Reading a charged and greasy protein surface, one substitution at a time

The most distinctive residue of this site is a phenylalanine on a target strand, which several side chains of the starting binder touch at once. It has both greasy and charged neighbors, so a binder here has to satisfy two kinds of chemistry side by side. The target is a DUF1795 domain-containing protein from a Flavobacteriaceae bacterium, and the binder is a small helical protein. All structures and binding effects described here are computed predictions; none has been measured.

Target sequence: MKTINLNNIIQFQIPENWISEQDEDFTLFYEDSPDSATLRVQTLLFSVQNIEQIIQQKLAESSTIALENGLPCAFKREQSKENGETLEIDFWDITIPISDTQIAICCFSYTILAEQASQEHFIQEREMINHAICHADFFQAK
Starting binder sequence: MQDLSPRQYQVLYNWLPKDQRADLLREVREAVAAKGGAASPEERAILASLERYAARLAGMSPSEQRAYGYKLRR

Backbone model:
């Protein structure tokens, strides 16, 4: 396992043989293999009023996962049809209080074909990703 | 207006619940309108970019909006 730090907001573990790559506002993580699936991560630091109301709305629309550090994670698993294919997408949406005026979000997504959901490799990979997110360290802005 | 790029405003818009998206767009419109000719090119670009993005999303289901916002189309 190796440690990934994204923008001094989140630190988490991925397998050492996974590749990390920057694509615009996403950081991509994937195994170096022909048919690998991709974990996408996006972070943003911003200010908004009514953050508690927004968090409650997001949690009400999703499953709640309790992170090891006690922060709630809004989790969704959905299917989406794209060009005759059915995708299954996992979303982890995490809100991190940084200061009295700023909030960070950290949004993970993991996409497979729906037909791959029963394959042991992807079942194990989803479990590993969920474990890594649940045990991630979250940092306040310096 | 916050110190965010046009793309970062799109990310925030996409992340917000539906009712909060209208509030964000209104806030940006009012901020630019209040400055009139004193609004910077970047401030005007933020508004234009956000209006196009909001219009694009308006024709989509919630699931489609999430897929589009995370660039999950193949």

That phenylalanine is the target's F91. In the starting model, R66, Y70 and L72 of the binder pack against it, while R66 also pairs with the target's E78. Further along, binder W15 reaches the target's F46, I54, K58 and I105, and binder R7, K71 and R73 form salt bridges with the acids D25, E24 and E82. Each round below is compared with the baseline, meaning the best design so far.

Round 1 combines L4V and P17E, both in binder loops. Predicted affinity falls sharply, and the baseline stays. L4 had only a marginal contact near the target's F46, while P17 packed on I54 and Q57. The variant has no reliable modelled pose, so its new contacts can't be read. One plausible reason is that glutamate puts a charge where proline had covered the greasy I54.

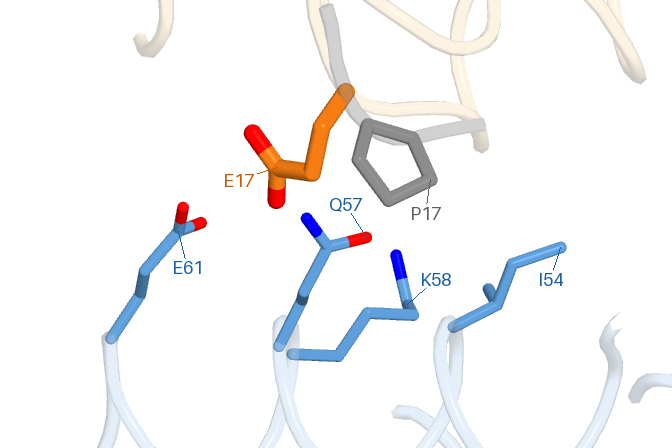
P17E, with the old side chain in gray, the new one in orange and the target's I54, Q57, K58 and E61 in blue, the variant laid onto the earlier design's pose. In every panel, a dashed line is a polar contact in that particular model; the description keeps to bonds found in a majority of the models.

Round 2 makes four substitutions: Q2N, L12I, P17V and R66N. Computed binding goes down by a large margin, so the baseline is unchanged. Q2 had hydrogen-bonded to the backbone of the target's S47, L12 had packed on F46, P17 on I54 and Q57, and R66 had paired with E78. Again no trustworthy pose emerges, and the four effects can't be separated.

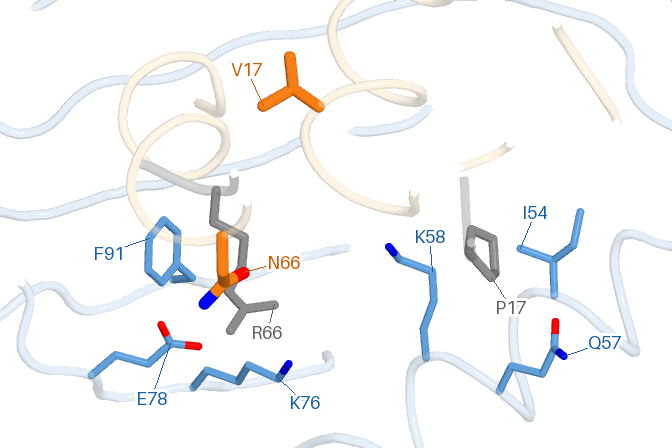
R66N and P17V laid onto the earlier design's pose, near the target's I54, Q57, K58, K76, E78 and F91.

Round 3 pairs W15Y on helix 1 with A67L on helix 4. The predicted effect is strongly positive, and this design becomes the baseline. W15 had packed on the target's F46, I54, K58 and I105 and hydrogen-bonded to D93. Y15 keeps I54, K58 and I105, adds C107, and hydrogen-bonds to T95 instead. L67 now packs on S80 and F91, where alanine had made little contact. The whole pose shifts, so neither substitution can claim the gain alone.

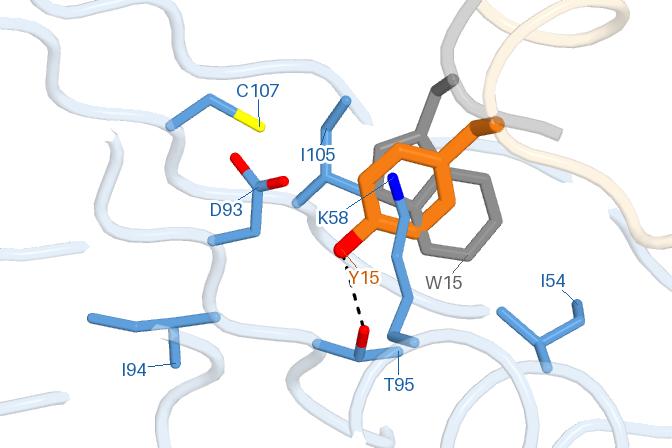
W15Y, with the target's I54, K58, D93, I94, T95, I105 and C107.

Round 4 tests R66L alone, on helix 4. Computed binding barely moves, and the baseline is kept. The arginine had salt bridges to the target's E78 and D93, with the like-charged K58 and K76 close by. Leucine gives up the salt bridges but still packs on K76 and F91. Perhaps losing the nearby repulsion offsets losing the attraction.

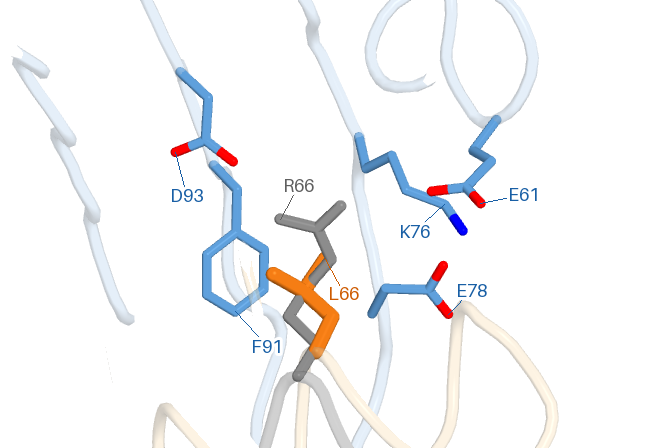
R66L, with the target's E61, K76, E78, F91 and D93.

Round 5 is R52E, on helix 3. Predicted affinity rises clearly, and the substitution is carried forward. Yet residue 52 has no steady contact with the target before or after. The only recorded shift is at binder Y70, which trades packing on the target's F91 for packing on R40. These contacts don't explain the gain.

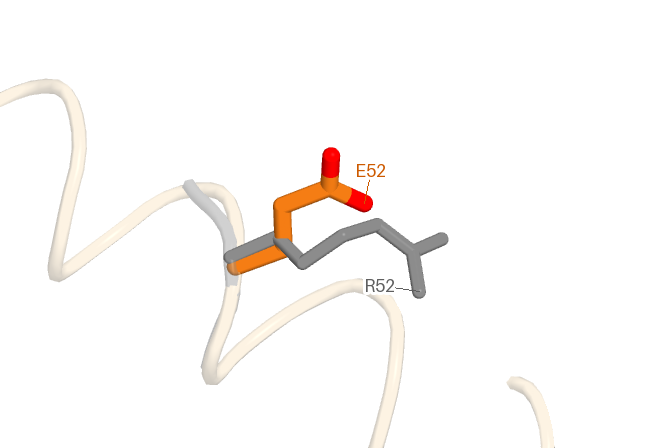
R52E, where no target residue is close enough to be drawn.

Round 6 brings together Q2N, L16A, D23N and R66E. It is expected to reduce affinity severely, and the baseline holds. Q2 had bonded to the backbone of the target's S47, L16 had packed on I54, D23 had sat near Q49, and R66 had paired with E78 and D93. No dependable pose is predicted. A likely contributor is R66E, which would set an acid beside those target acids, though the other changes may matter too.

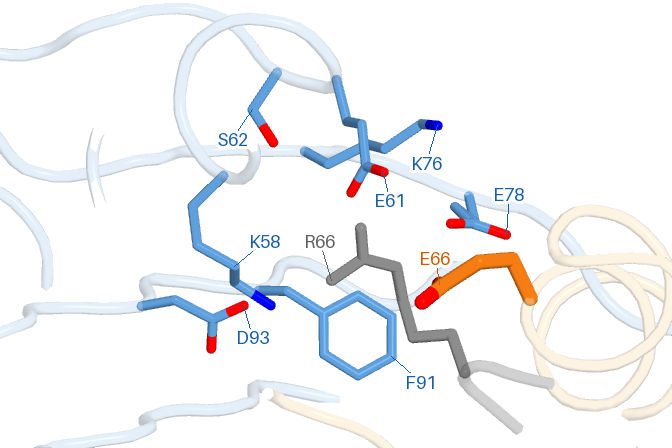
R66E laid onto the earlier design's pose, near the target's K58, E61, S62, K76, E78, F91 and D93.

Round 7 combines L12A, K18P, A45E and Y70M. Computed binding goes up plainly, and all four join the baseline. A12 still packs on the target's F46, as L12 did, while positions 18 and 45 touch nothing steadily in either design. At position 70, tyrosine had packed on F26 and R40 and hydrogen-bonded to S109. Methionine packs on F26, R40, F91, C107 and S109, and its backbone hydrogen-bonds to R40. Its flexible, greasy side chain may suit this pocket, but the gain belongs to the group.

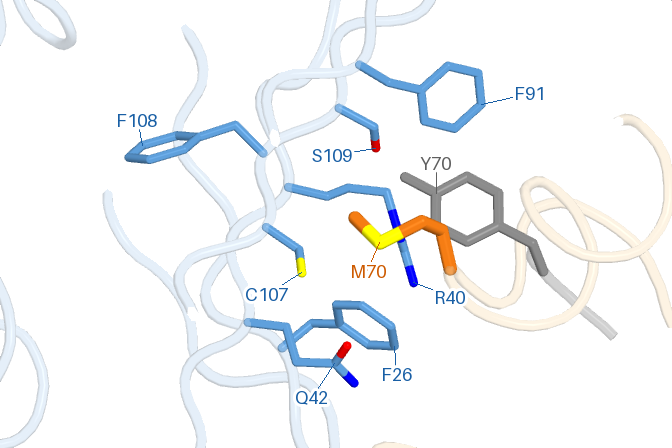
Y70M, with the target's F26, R40, Q42, F91, C107, F108 and S109.

Round 8 is M70R alone. The predicted effect is close to neutral, and methionine stays. Arginine loses packing on the target's R40, C107 and S109 but keeps F26 and F91. It also gains a salt bridge to D93 and a hydrogen bond to the backbone of F108. The new polar contacts may roughly pay for the lost packing.

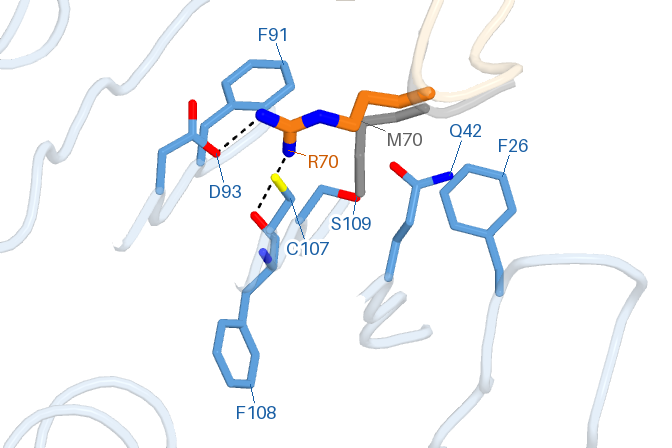
M70R, with the target's F26, Q42, F91, D93, C107, F108 and S109.

Round 9 joins Y15A with L16D, at the end of helix 1 and the loop after it. Predicted affinity drops steeply, and the baseline remains. Y15 had packed on the target's I54, K58, D93, I105 and C107 and hydrogen-bonded to T95 and the backbone of I94; L16 had packed on F46 and I54. The variant has no convincing pose. Together the changes remove a large aromatic side chain and set a charge against greasy residues, which probably hurts.

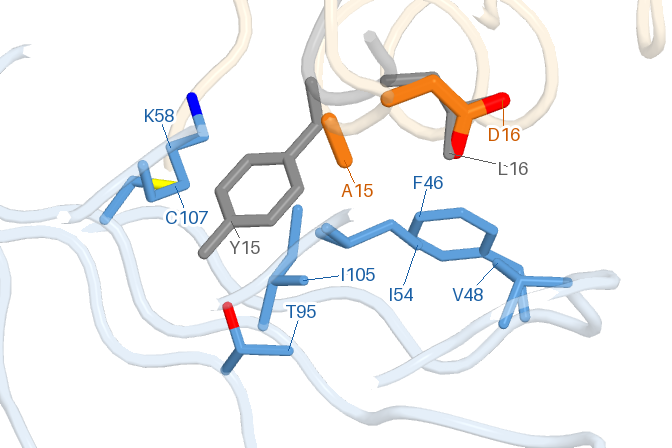
Y15A and L16D laid onto the earlier design's pose, near the target's F46, V48, I54, K58, T95, I105 and C107.

Round 10 uses Y15V, L16D, D23R and L67T. Computed binding again goes down heavily, leaving the baseline in place. Besides the contacts of Y15 and L16, this set alters D23, which packed on the target's Q49, and L67, which packed on I89 and F91. No clear pose results. Less greasy surface at 15, 16 and 67 is a reasonable suspect, but the parts are not isolated.

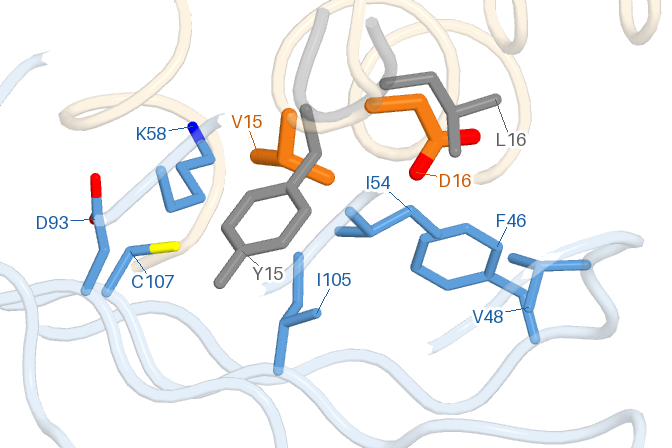
Y15V and L16D laid onto the earlier design's pose, near the target's F46, V48, I54, K58, D93, I105 and C107.

Round 11 pairs S63Y on helix 4 with K71M in the loop after it. It is predicted to reduce affinity, plainly though not drastically, and the baseline stands. S63 had hydrogen-bonded to the target's E78, and K71 had bridged E24 and D25 while packing on F26. Neither replacement makes steady contact, and the pose shifts. Methionine has no charge to offer the two acids, which may account for part of the loss.

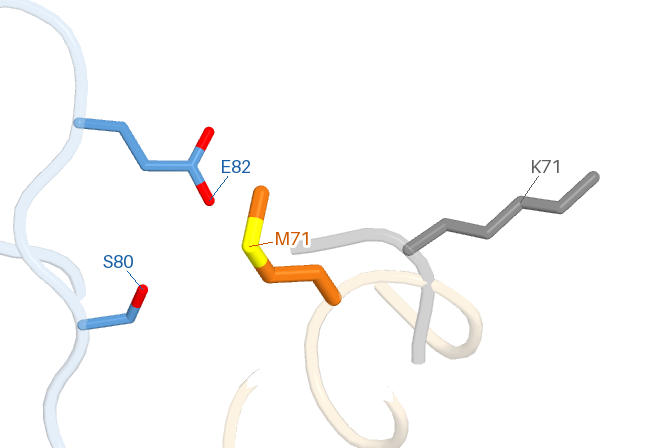
K71M, with the old binder laid onto the new pose, near the target's S80 and E82.

Round 12 is Y15R by itself. Predicted affinity falls a long way, and tyrosine is retained. Arginine still packs on the target's I105 and C107, and its backbone hydrogen-bonds to K58. Gone are the packing on I54 and the hydrogen bonds to T95 and the backbone of I94. A positive charge probably sits poorly among greasy residues with the target's K58 nearby.

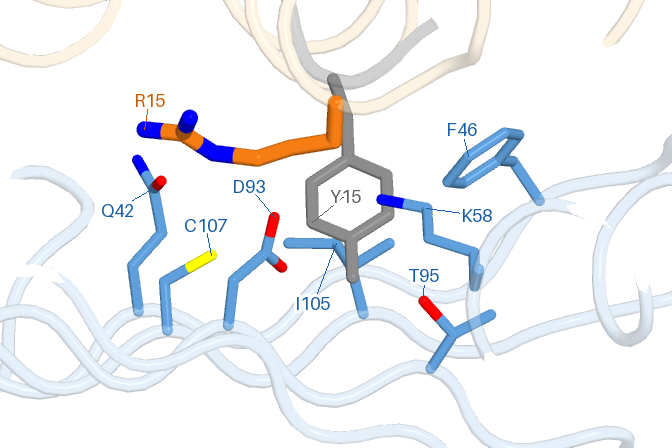
Y15R, with the target's Q42, F46, K58, D93, T95, I105 and C107.

Round 13 applies Q8T, Y15N, E27A and K71I. The predicted effect is strongly negative, and the baseline is untouched. Q8 had packed on the target's L44, E27 had touched nothing steadily, and Y15 and K71 had made the contacts already described. The variant lacks a credible pose. Losing both the aromatic ring at 15 and the charge at 71 could explain much of this.

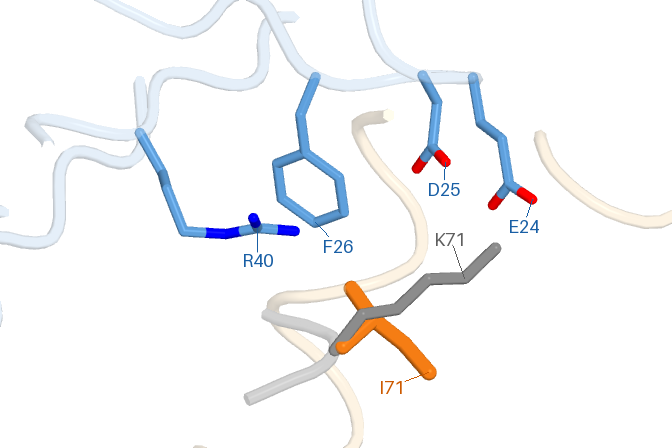
K71I laid onto the earlier design's pose, near the target's E24, D25, F26 and R40.

Round 14 combines R66W and L67D on helix 4. Computed binding falls far below the baseline, which is kept. W66 packs on the target's K76 and E78 and hydrogen-bonds to E78, but loses its predecessor's salt bridge and the contact with F91. D67 gives up packing on I89 and F91 and comes near E78, an acid like itself. That repulsion is a plausible cost, though the pose also shifts.

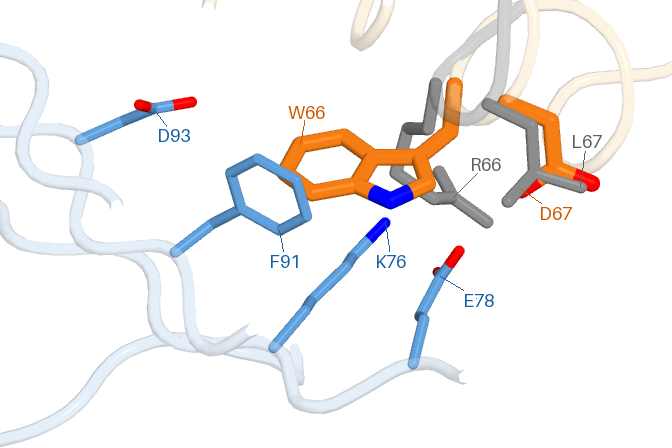
R66W and L67D, with the old binder laid onto the new pose, near the target's K76, E78, F91 and D93.

Round 15 joins M70L and R73K. Predicted affinity is essentially level, so the baseline does not change. L70 still packs on the target's F26, F91 and S109 but loses R40 and C107. K73 only grazes E82, where R73 had formed a salt bridge, and the hydrogen bond to S80 is gone. R66 meanwhile swaps its salt bridge from E78 to D93, which may soften the loss.

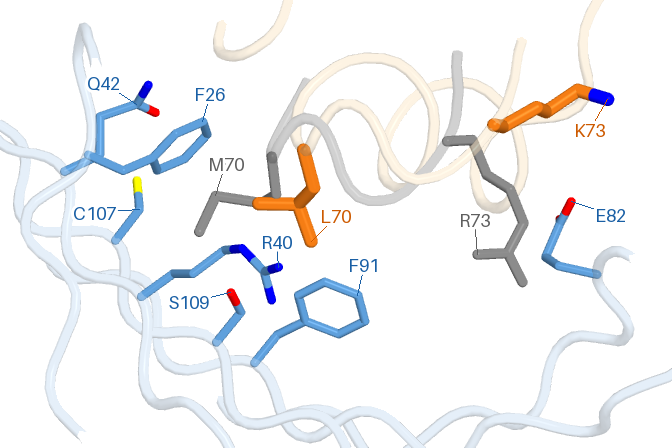
M70L and R73K, with the target's F26, R40, Q42, E82, F91, C107 and S109.

Round 16 groups Y15L, P62E, M70E and K71E. It is expected to reduce affinity greatly, and the baseline survives. L15 still packs on the target's D93, I105 and C107 but loses I54 and the hydrogen bond to T95. E70 keeps F91 yet lies near the like-charged E82, E71 loses the bridges to E24 and D25, and position 62 makes no steady contact either way. Adding acids beside an acidic stretch of target is the likeliest problem.

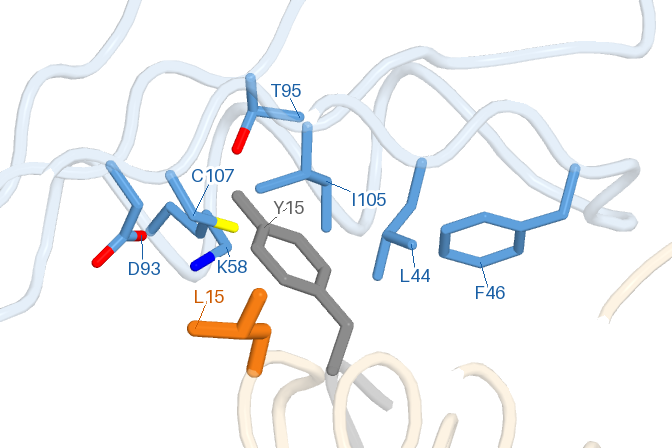
Y15L, with the target's L44, F46, K58, D93, T95, I105 and C107.

The overall best is the design from round 7, which carries L12A, W15Y, K18P, A45E, R52E, A67L and Y70M. It is predicted to bind far better than the start.

Final binder sequence: MQDLSPRQYQVAYNYLPPDQRADLLREVREAVAAKGGAASPEEREILASLEEYAARLAGMSPSEQRLYGMKLRR

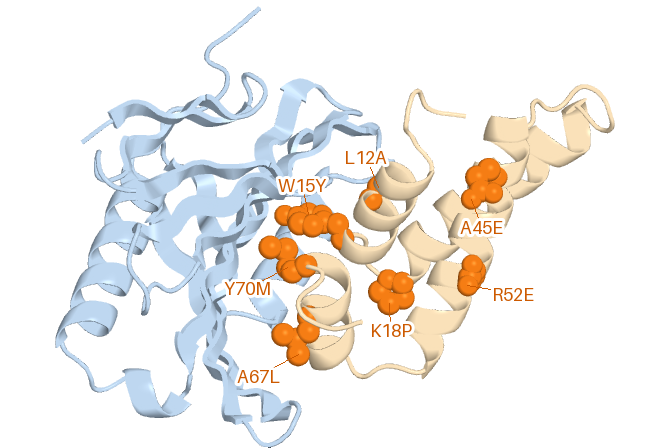
The whole final complex, with the target in pale blue, the binder in pale orange and the side chains that differ from the start as orange spheres.

What does this target want from a binder? The predictions favor a tyrosine at position 15, packing among I54, I105 and C107 and hydrogen-bonding to T95. Arginine there fails on its own, while alanine, valine, asparagine and leucine fail only in company, so the case against them is weaker. Next to it, greasy side chains at 16 and 67 look worth keeping, since every set that replaces L16, or swaps L67 for a polar or acidic residue, does badly.

Position 70 is forgiving: methionine and arginine score alike, leucine does too alongside R73K, and only glutamate appears in a failing set. Position 66 accepts arginine or leucine; asparagine, glutamate and tryptophan all sit in failing groups. Lysine at 71 suits the acids E24 and D25, and every set that removes it loses predicted affinity. Above all, the predictions advise against placing new acids near E78 and E82 or charges against the greasy residues around I54. The benefit of R52E is a reminder that some predicted gains come with no contact to explain them.